# Editing a minibinder against a cupin domain-containing protein

Target, a cupin domain-containing protein (possibly one domain of it): MKVTKKSHESFVREDAHGGSGGRKLLLADNEMKNVQGMTHGFLPAGSKFAWHNHDKLNEVMYVLKGQGTVRDEDGIYPYNVGDVFVFPEGIYHEIENTSNEEHEYMFVRVYL

Starting binder, 84 residues: MSLEELEELQRELARRVEELEEWIETLDPEDVEAIAKEIDELSEALFPLLDAAKDPKLRKAILKVMYALGDAANEFERRAEEMQ

Folding the sequences together gives this model.
Amino acid sequence: MKVTKKSHESFVREDAHGGSGGRKLLLADNEMKNVQGMTHGFLPAGSKFAWHNHDKLNEVMYVLKGQGTVRDEDGIYPYNVGDVFVFPEGIYHEIENTSNEEHEYMFVRVYL
Amino acid sequence: MSLEELEELQRELARRVEELEEWIETLDPEDVEAIAKEIDELSEALFPLLDAAKDPKLRKAILKVMYALGDAANEFERRAEEMQ
């Protein structure tokens, strides 16, 4: 076994149609056992990752830049740089950029 | 929105979500994007109702609609990614 490096220069940002967000795919499905993916996410000012959940995955979000909110069925939780959120399988949630700047996150999705 | 209206909306959404896997493949990218946006807007409209709901039956009815909307959003996001 050996260390694998992926250069930061090799990642290409892909933006969604309509300007609702962007991402760099850092680890694709099947690159690491039990990890469905790892992404560097971008969320434009005033935008949101709309209400959804994940089947058969747990997701971790680490906040790289900005402050906003996470919502689940029970409430709204502020986020700040350095905060960690865990989205368990099946839990519906929304992430909102409530500011006038683009926000950035690290997402890791882990198979159950 | 009344409890009865929420229950009818939930039933309609559940039926559409049940059919969604097949008919979503027939949509062009513009329609996929537009419908996904409508789903998100409906979810946004329900958050104030959910936050204000104190009656457990009403709250549960709102949540059932929101679960159906979230499921639809998942499918439209998957489809949109496939089209790129």

The site spans target strands bearing K48, R71 and E94 and loops bearing H17, A50 through N53, E73 and Y92. The binder meets it with helices 2 and 3, placing its F47 and M66 against target W51, with salt bridges and hydrogen bonds around them.

All structures and binding outcomes here are computed, not measured. Each variant is made from the template, the best design so far, and compared with it. Edited positions always belong to the binder.

## Variant 1

Would swapping the template for a variant with E to N at position 33, F to K at position 47 and M to I at position 66 improve predicted binding?

No, it is a large setback. In the template, E33 touches target H17 and G18, F47 rests on target W51, R71 and E94, and M66 also lies against W51. The variant cannot be placed reliably. Lost packing around the tryptophan is a plausible cause, though no edit is isolated.

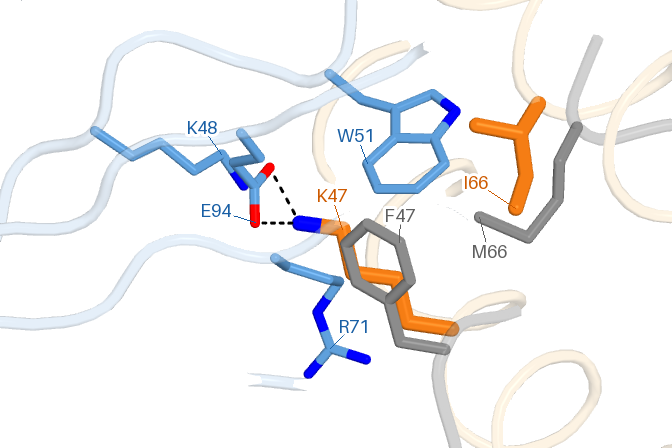
F to K at position 47 and M to I at position 66, with old side chains gray, new ones orange, and target K48, W51, R71 and E94 blue. Throughout, dashed lines are the polar contacts of just the one model drawn; some don't hold up in repeat predictions, and the text doesn't count them.

## Variant 2

Does E to F at position 77 help or hurt predicted binding?

It helps, and the edit is carried forward. The glutamate on helix 3 has no lasting partner, whereas phenylalanine settles against target A50 and H52, probably burying more of that loop. Elsewhere, binder D40 gains a salt bridge to target K48 while nearing the like-charged E94, and binder S43 leaves target W51.

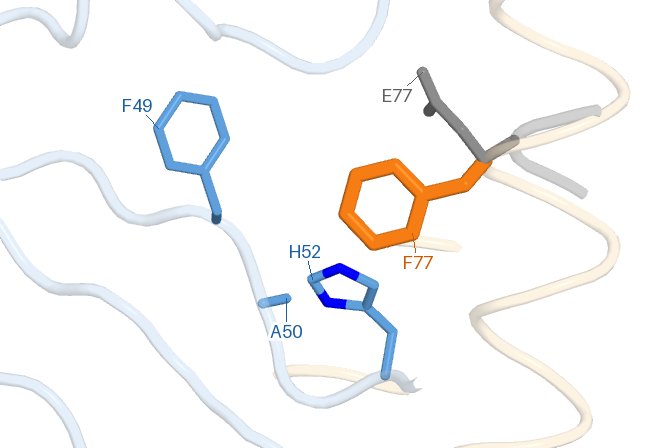
E to F at position 77, with target F49, A50 and H52.

## Variant 3

How would you characterise the modelled effect of A to S at position 73?

Unfavourable: predicted binding suffers, and the template stays. The alanine on helix 3 only grazes target W51, while serine hydrogen-bonds to that residue's backbone. The contacts do not explain the loss, but an added hydrogen bond evidently guarantees no gain.

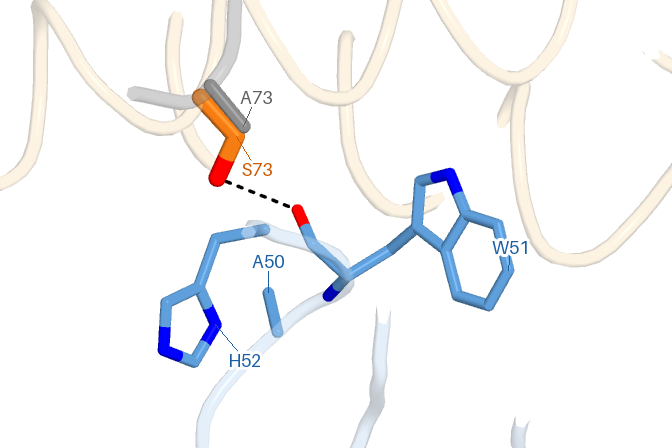
A to S at position 73, with target A50, W51 and H52.

## Variant 4

With P to R at position 29, would you expect a stronger or weaker binder?

Neither; the prediction is comparable, and the edit is not kept. Proline on helix 2 makes no persistent contact. The longer arginine reaches target H17, and binder E81 gains a salt bridge to target R23, but these additions appear to count for little.

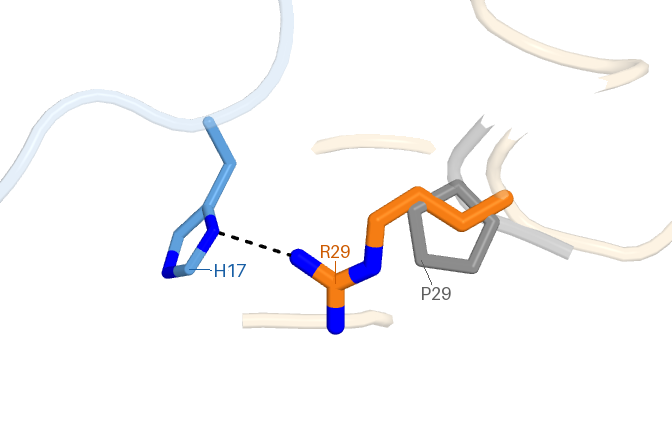
P to R at position 29, with target H17.

## Variant 5

Are D to T at position 28, D to N at position 40 and E to D at position 44 together enhancing, neutral or detrimental for predicted affinity?

Strongly detrimental. Loop position 28 engages the target in neither form. On helix 2, N40 still touches target A50 but loses the packing and salt bridge with target K48, while the shorter D44 retains its own bridge to K48. Poorer pairing around this lysine may contribute, but the edits cannot be separated here.

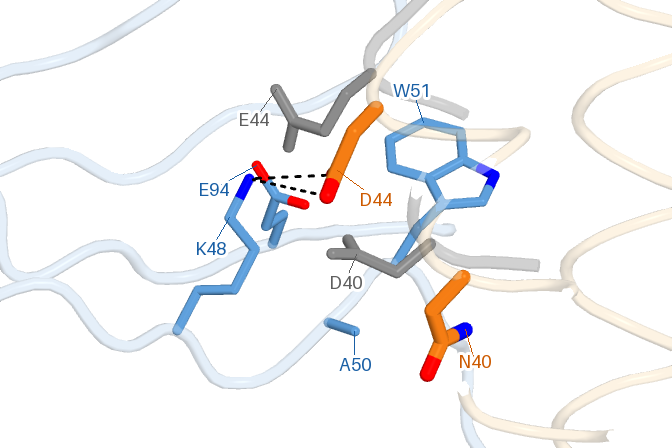
D to N at position 40 and E to D at position 44, with target K48, A50, W51 and E94.

## Variant 6

Would you expect D to E at position 40, L to A at position 69 and G to R at position 70 to loosen the binder's hold?

Yes, the predicted hold loosens greatly, and no dependable binding arrangement emerges. Template D40 pairs with target K48, L69 skims target W51, and G70 lies just beside target W51, H52 and Y92. Arginine may not fit where glycine faces these rings, although the other edits could also be responsible.

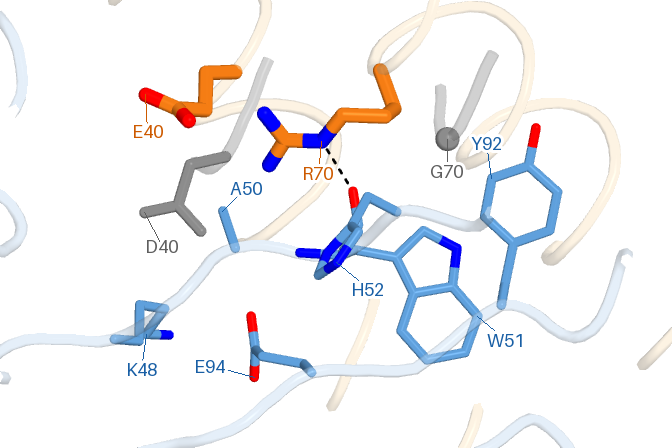
G to R at position 70 and D to E at position 40, with target K48, W51, H52 and Y92.

## Variant 7

Would adopting D to E at position 40, F to M at position 47 and N to G at position 74 improve modelled binding?

No, it is a major setback, and the binder's placement becomes uncertain. The edits alter an acid paired with target K48, remove a ring from target W51, and delete the side chain that hydrogen-bonds to target N53. Glycine also tends to destabilise helices. Any of these could matter.

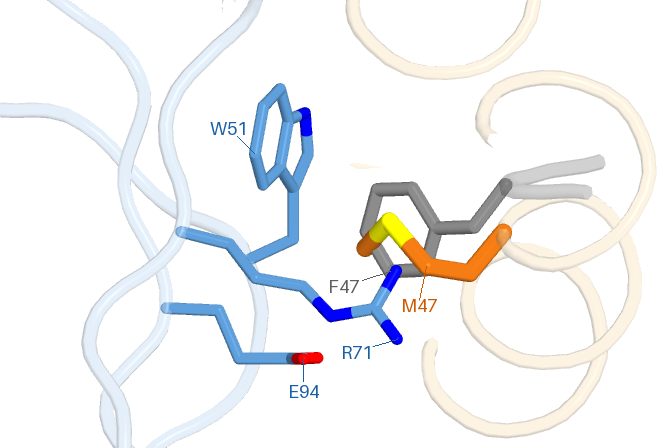
F to M at position 47, with target W51, R71 and E94.

## Variant 8

Is F to H at position 76 predicted to help or hurt?

It helps, and this variant becomes the template. Neither residue at this helix 3 position holds a target contact, so the effect is presumably indirect. Binder S43 gains a hydrogen bond to target E94, and binder L69 now presses on target W51. Binder E44 moves away from the like-charged E94, while binder F47 loses its contact with E94 and binder D40 its salt bridge to target K48.

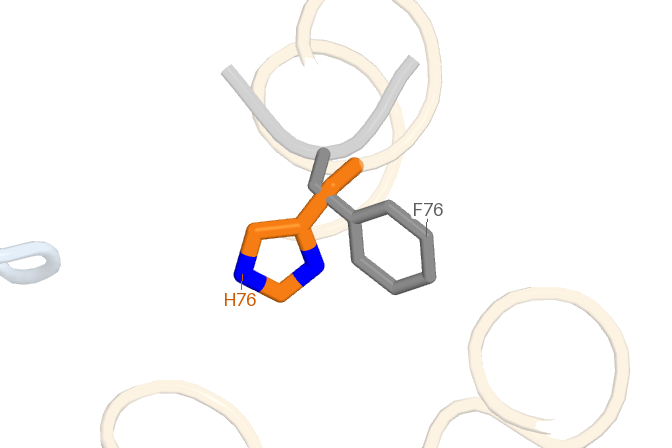
F to H at position 76, with no target residue near enough to draw.

## Variant 9

How would you describe the effect of A to E at position 73 on computed binding?

Neutral: it is essentially unaltered, so alanine stays. Alanine brushes target W51 and H52, while glutamate lies against both and against target A50. The cost of partly burying a charge may cancel the extra packing.

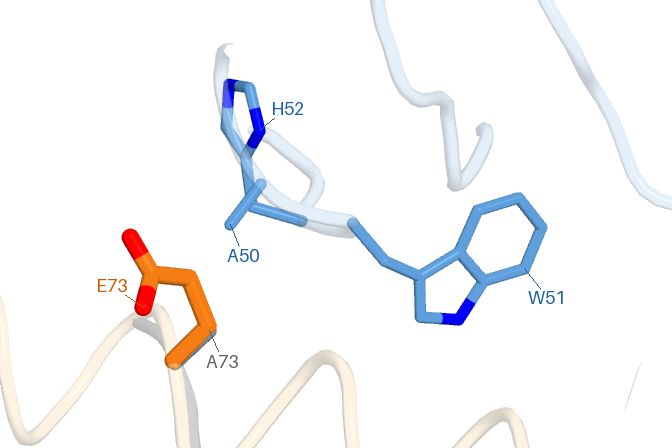
A to E at position 73, with target A50, W51 and H52.

## Variant 10

Would F to D at position 47 give a stronger or weaker predicted binder?

Much weaker. Phenylalanine on helix 2 covers target W51 and R71. Aspartate forms salt bridges with target K48 and R71, but gives up W51 and approaches the target acids E94 and E96. Binder E44 also loses its bridge to K48. The new charge pairs seem a poor substitute for aromatic packing.

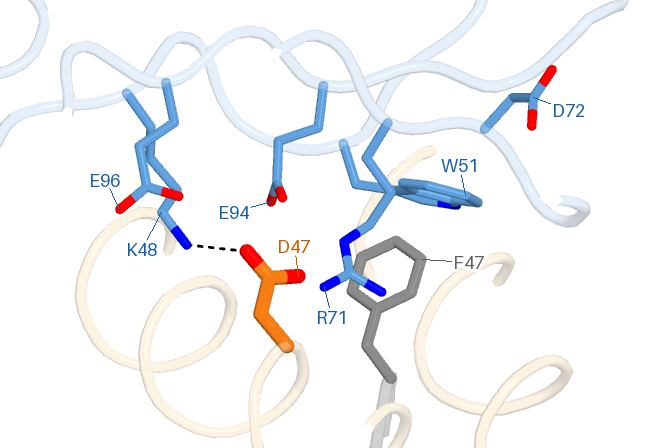
F to D at position 47, with target K48, W51, R71, E94 and E96.

## Variant 11

How would you classify P to R at position 29, D to N at position 40 and E to D at position 44 together: enhancing, neutral or detrimental?

Severely detrimental to predicted affinity. Template P29 has no regular partner, while D40 and E44 both touch target K48, with E44 supplying the salt bridge. The variant yields no trustworthy complex, so disruption at that lysine is only an inference.

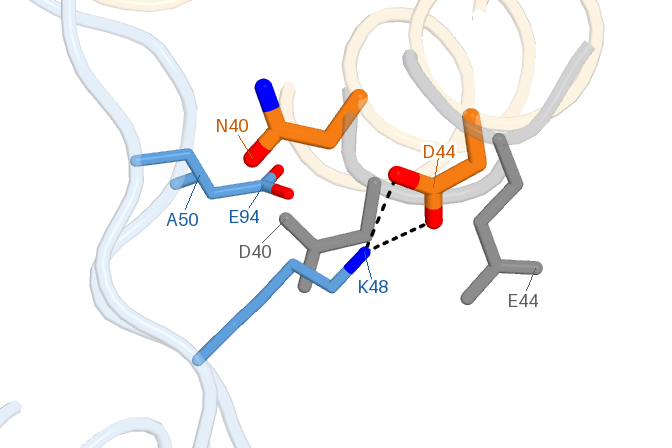
E to D at position 44 and D to N at position 40, with target K48, A50 and E94.

## Variant 12

Would you expect D to N at position 40 alone to loosen the hold?

No, the modelled hold is about the same, and the template stands. Asparagine keeps the contact with target K48 and removes a like charge near target E94. Suspicion for variants 5 and 11 therefore shifts to their other shared edit, E to D at position 44. Glutamate's reach may matter there, though that edit is not tested alone.

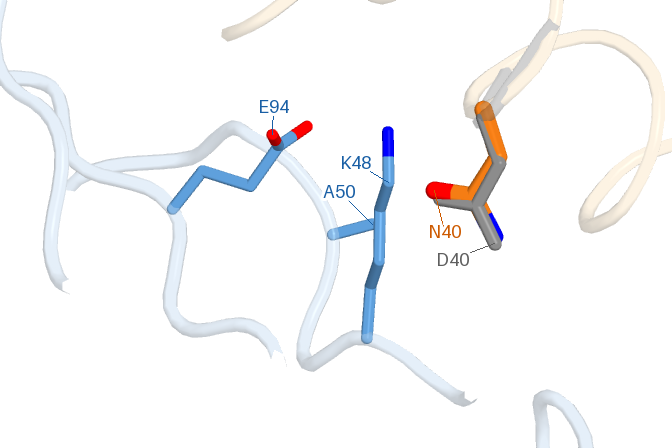
D to N at position 40, with target K48, A50 and E94.

## Variant 13

Would replacing the template with a variant carrying S to N at position 43 improve predicted binding?

No, it is a large setback. Serine on helix 2 hydrogen-bonds to target E94. Asparagine instead leans on target W51, and binder L69 loses its contact there, although binder F47 regains E94. The larger amide probably suits this space poorly.

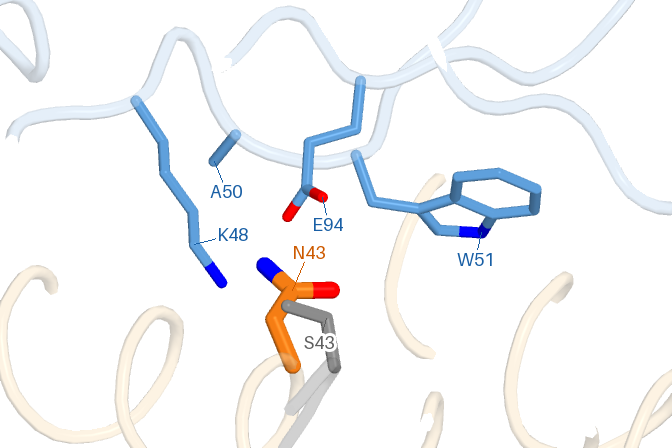
S to N at position 43, with target K48, A50, W51 and E94.

## Variant 14

Do P to R at position 29, E to P at position 33 and A to S at position 73 together help or hurt computed binding?

They help, and all three enter the template. Positions 29 and 33 on helix 2 have no stable target contact in either design, while S73 hydrogen-bonds to the backbone of target W51. On an earlier template, that serine alone is unfavourable and the arginine alone neutral. Proline might reshape helix 2, but the credit belongs to the combination.

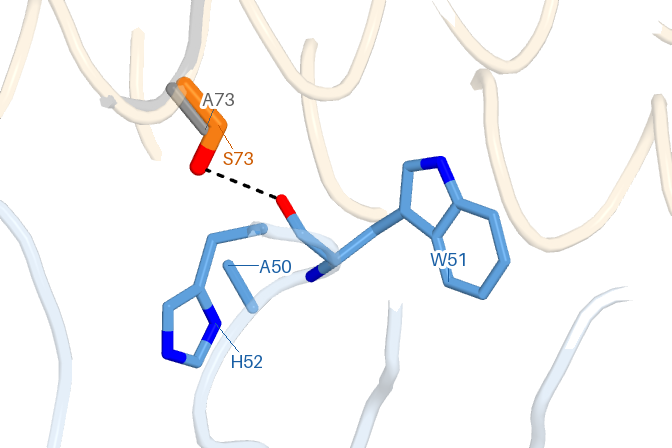
A to S at position 73, with target A50, W51 and H52.

## Variant 15

How would you characterise the combined effect of A to T at position 36, Y to S at position 67 and Q to S at position 84?

Unfavourable: predicted binding suffers. T36 on helix 2 gains a hydrogen bond to the backbone of target G18, and terminal S84 preserves the contacts with target H17. On helix 3, S67 still meets target Y92 but loses tyrosine's packing and hydrogen bond with target E73. That loss is a plausible cause, though not an isolated one.

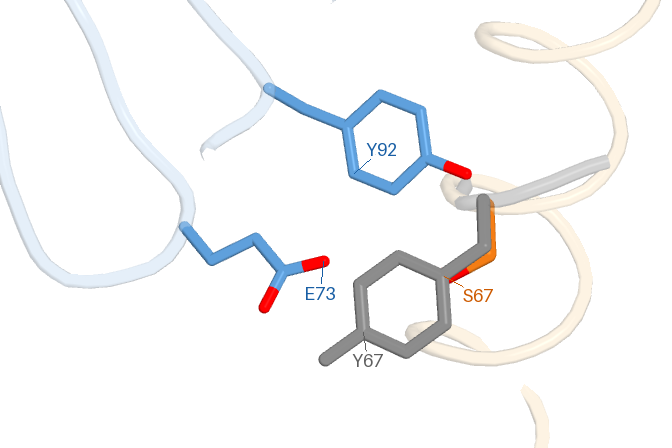
Y to S at position 67, with target E73 and Y92.

## Variant 16

With M to Q at position 66, G to S at position 70 and E to Y at position 81, would you predict a stronger or weaker binder?

Far weaker, with no convincing docked arrangement. Along the template's helix 3, M66 rests on target W51, G70 sits close to target W51, H52 and Y92, and E81 touches target H17. Added polarity beside the tryptophan, or crowding by larger side chains, could explain the result.

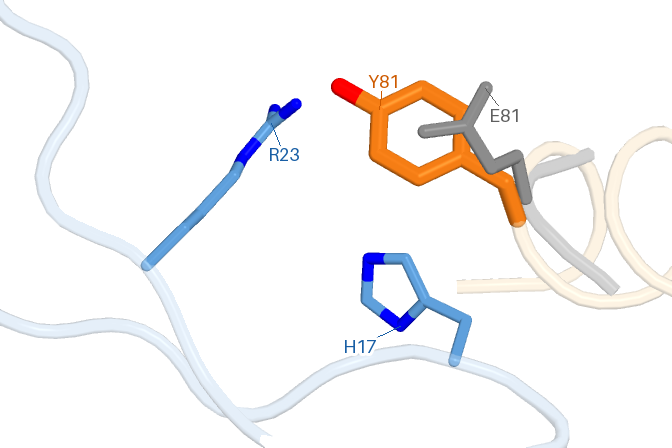
E to Y at position 81, with the variant laid onto the template's pose and target H17 and R23 drawn.

## Variant 17

Is L to F at position 50 enhancing, neutral or detrimental for modelled affinity?

Neutral, so leucine is retained. Both side chains on helix 2 make only glancing contact with target E73, and the larger ring apparently finds nothing more to cover.

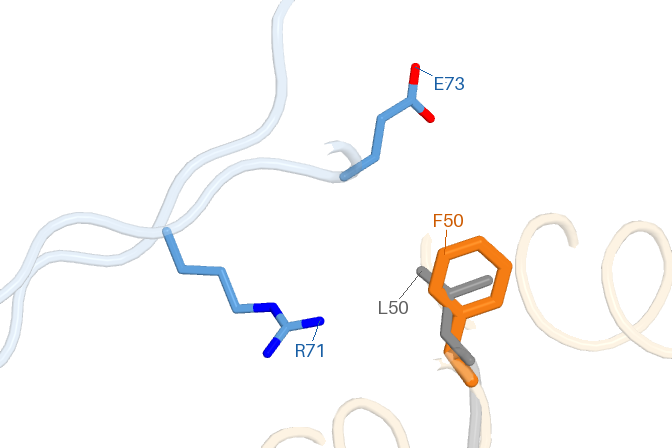
L to F at position 50, with target R71 and E73.

## The resulting design

The best design overall is variant 14, predicted to bind far better than the start. It carries P to R at position 29, E to P at position 33, A to S at position 73, F to H at position 76 and E to F at position 77.

Final sequence: MSLEELEELQRELARRVEELEEWIETLDREDVPAIAKEIDELSEALFPLLDAAKDPKLRKAILKVMYALGDASNEHFRRAEEMQ

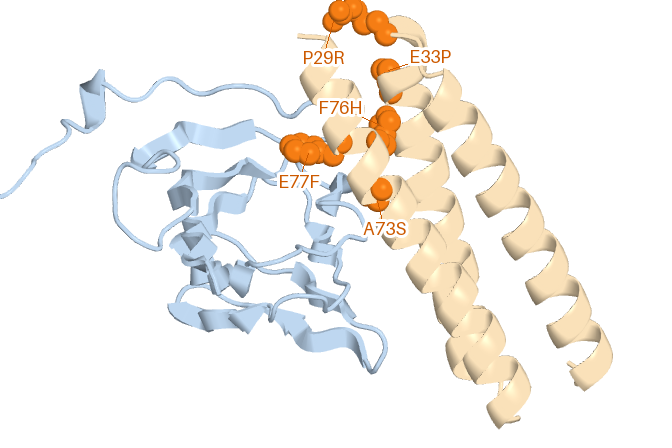
The whole final complex, with the target pale blue, the binder pale orange and side chains that differ from the start as orange spheres.

## What this target wants

The predictions favour hydrophobic packing around target W51, supplied by binder F47, M66 and L69, and an aromatic ring at position 77, which meets target A50 and H52 when introduced. Around this core, they favour a small hydroxyl at position 43 for target E94 and, less certainly, glutamate at 44 for target K48, tyrosine at 67 for target E73 and Y92, and asparagine at 74 for target N53. The best design also bonds its D71 to target Y92 and lays its A80, E81 and Q84 against target H17.

Positions without direct contact can matter too: histidine at 76 is favoured, while serine at 73 is favoured only in the combination with binder R29 and P33. The predictions argue against charge at 47, a larger amide at 43 and, from combined edits only, shortening 44 or enlarging G70. Extra contacts alone often bring no predicted gain, particularly when the packing on target W51 is disturbed.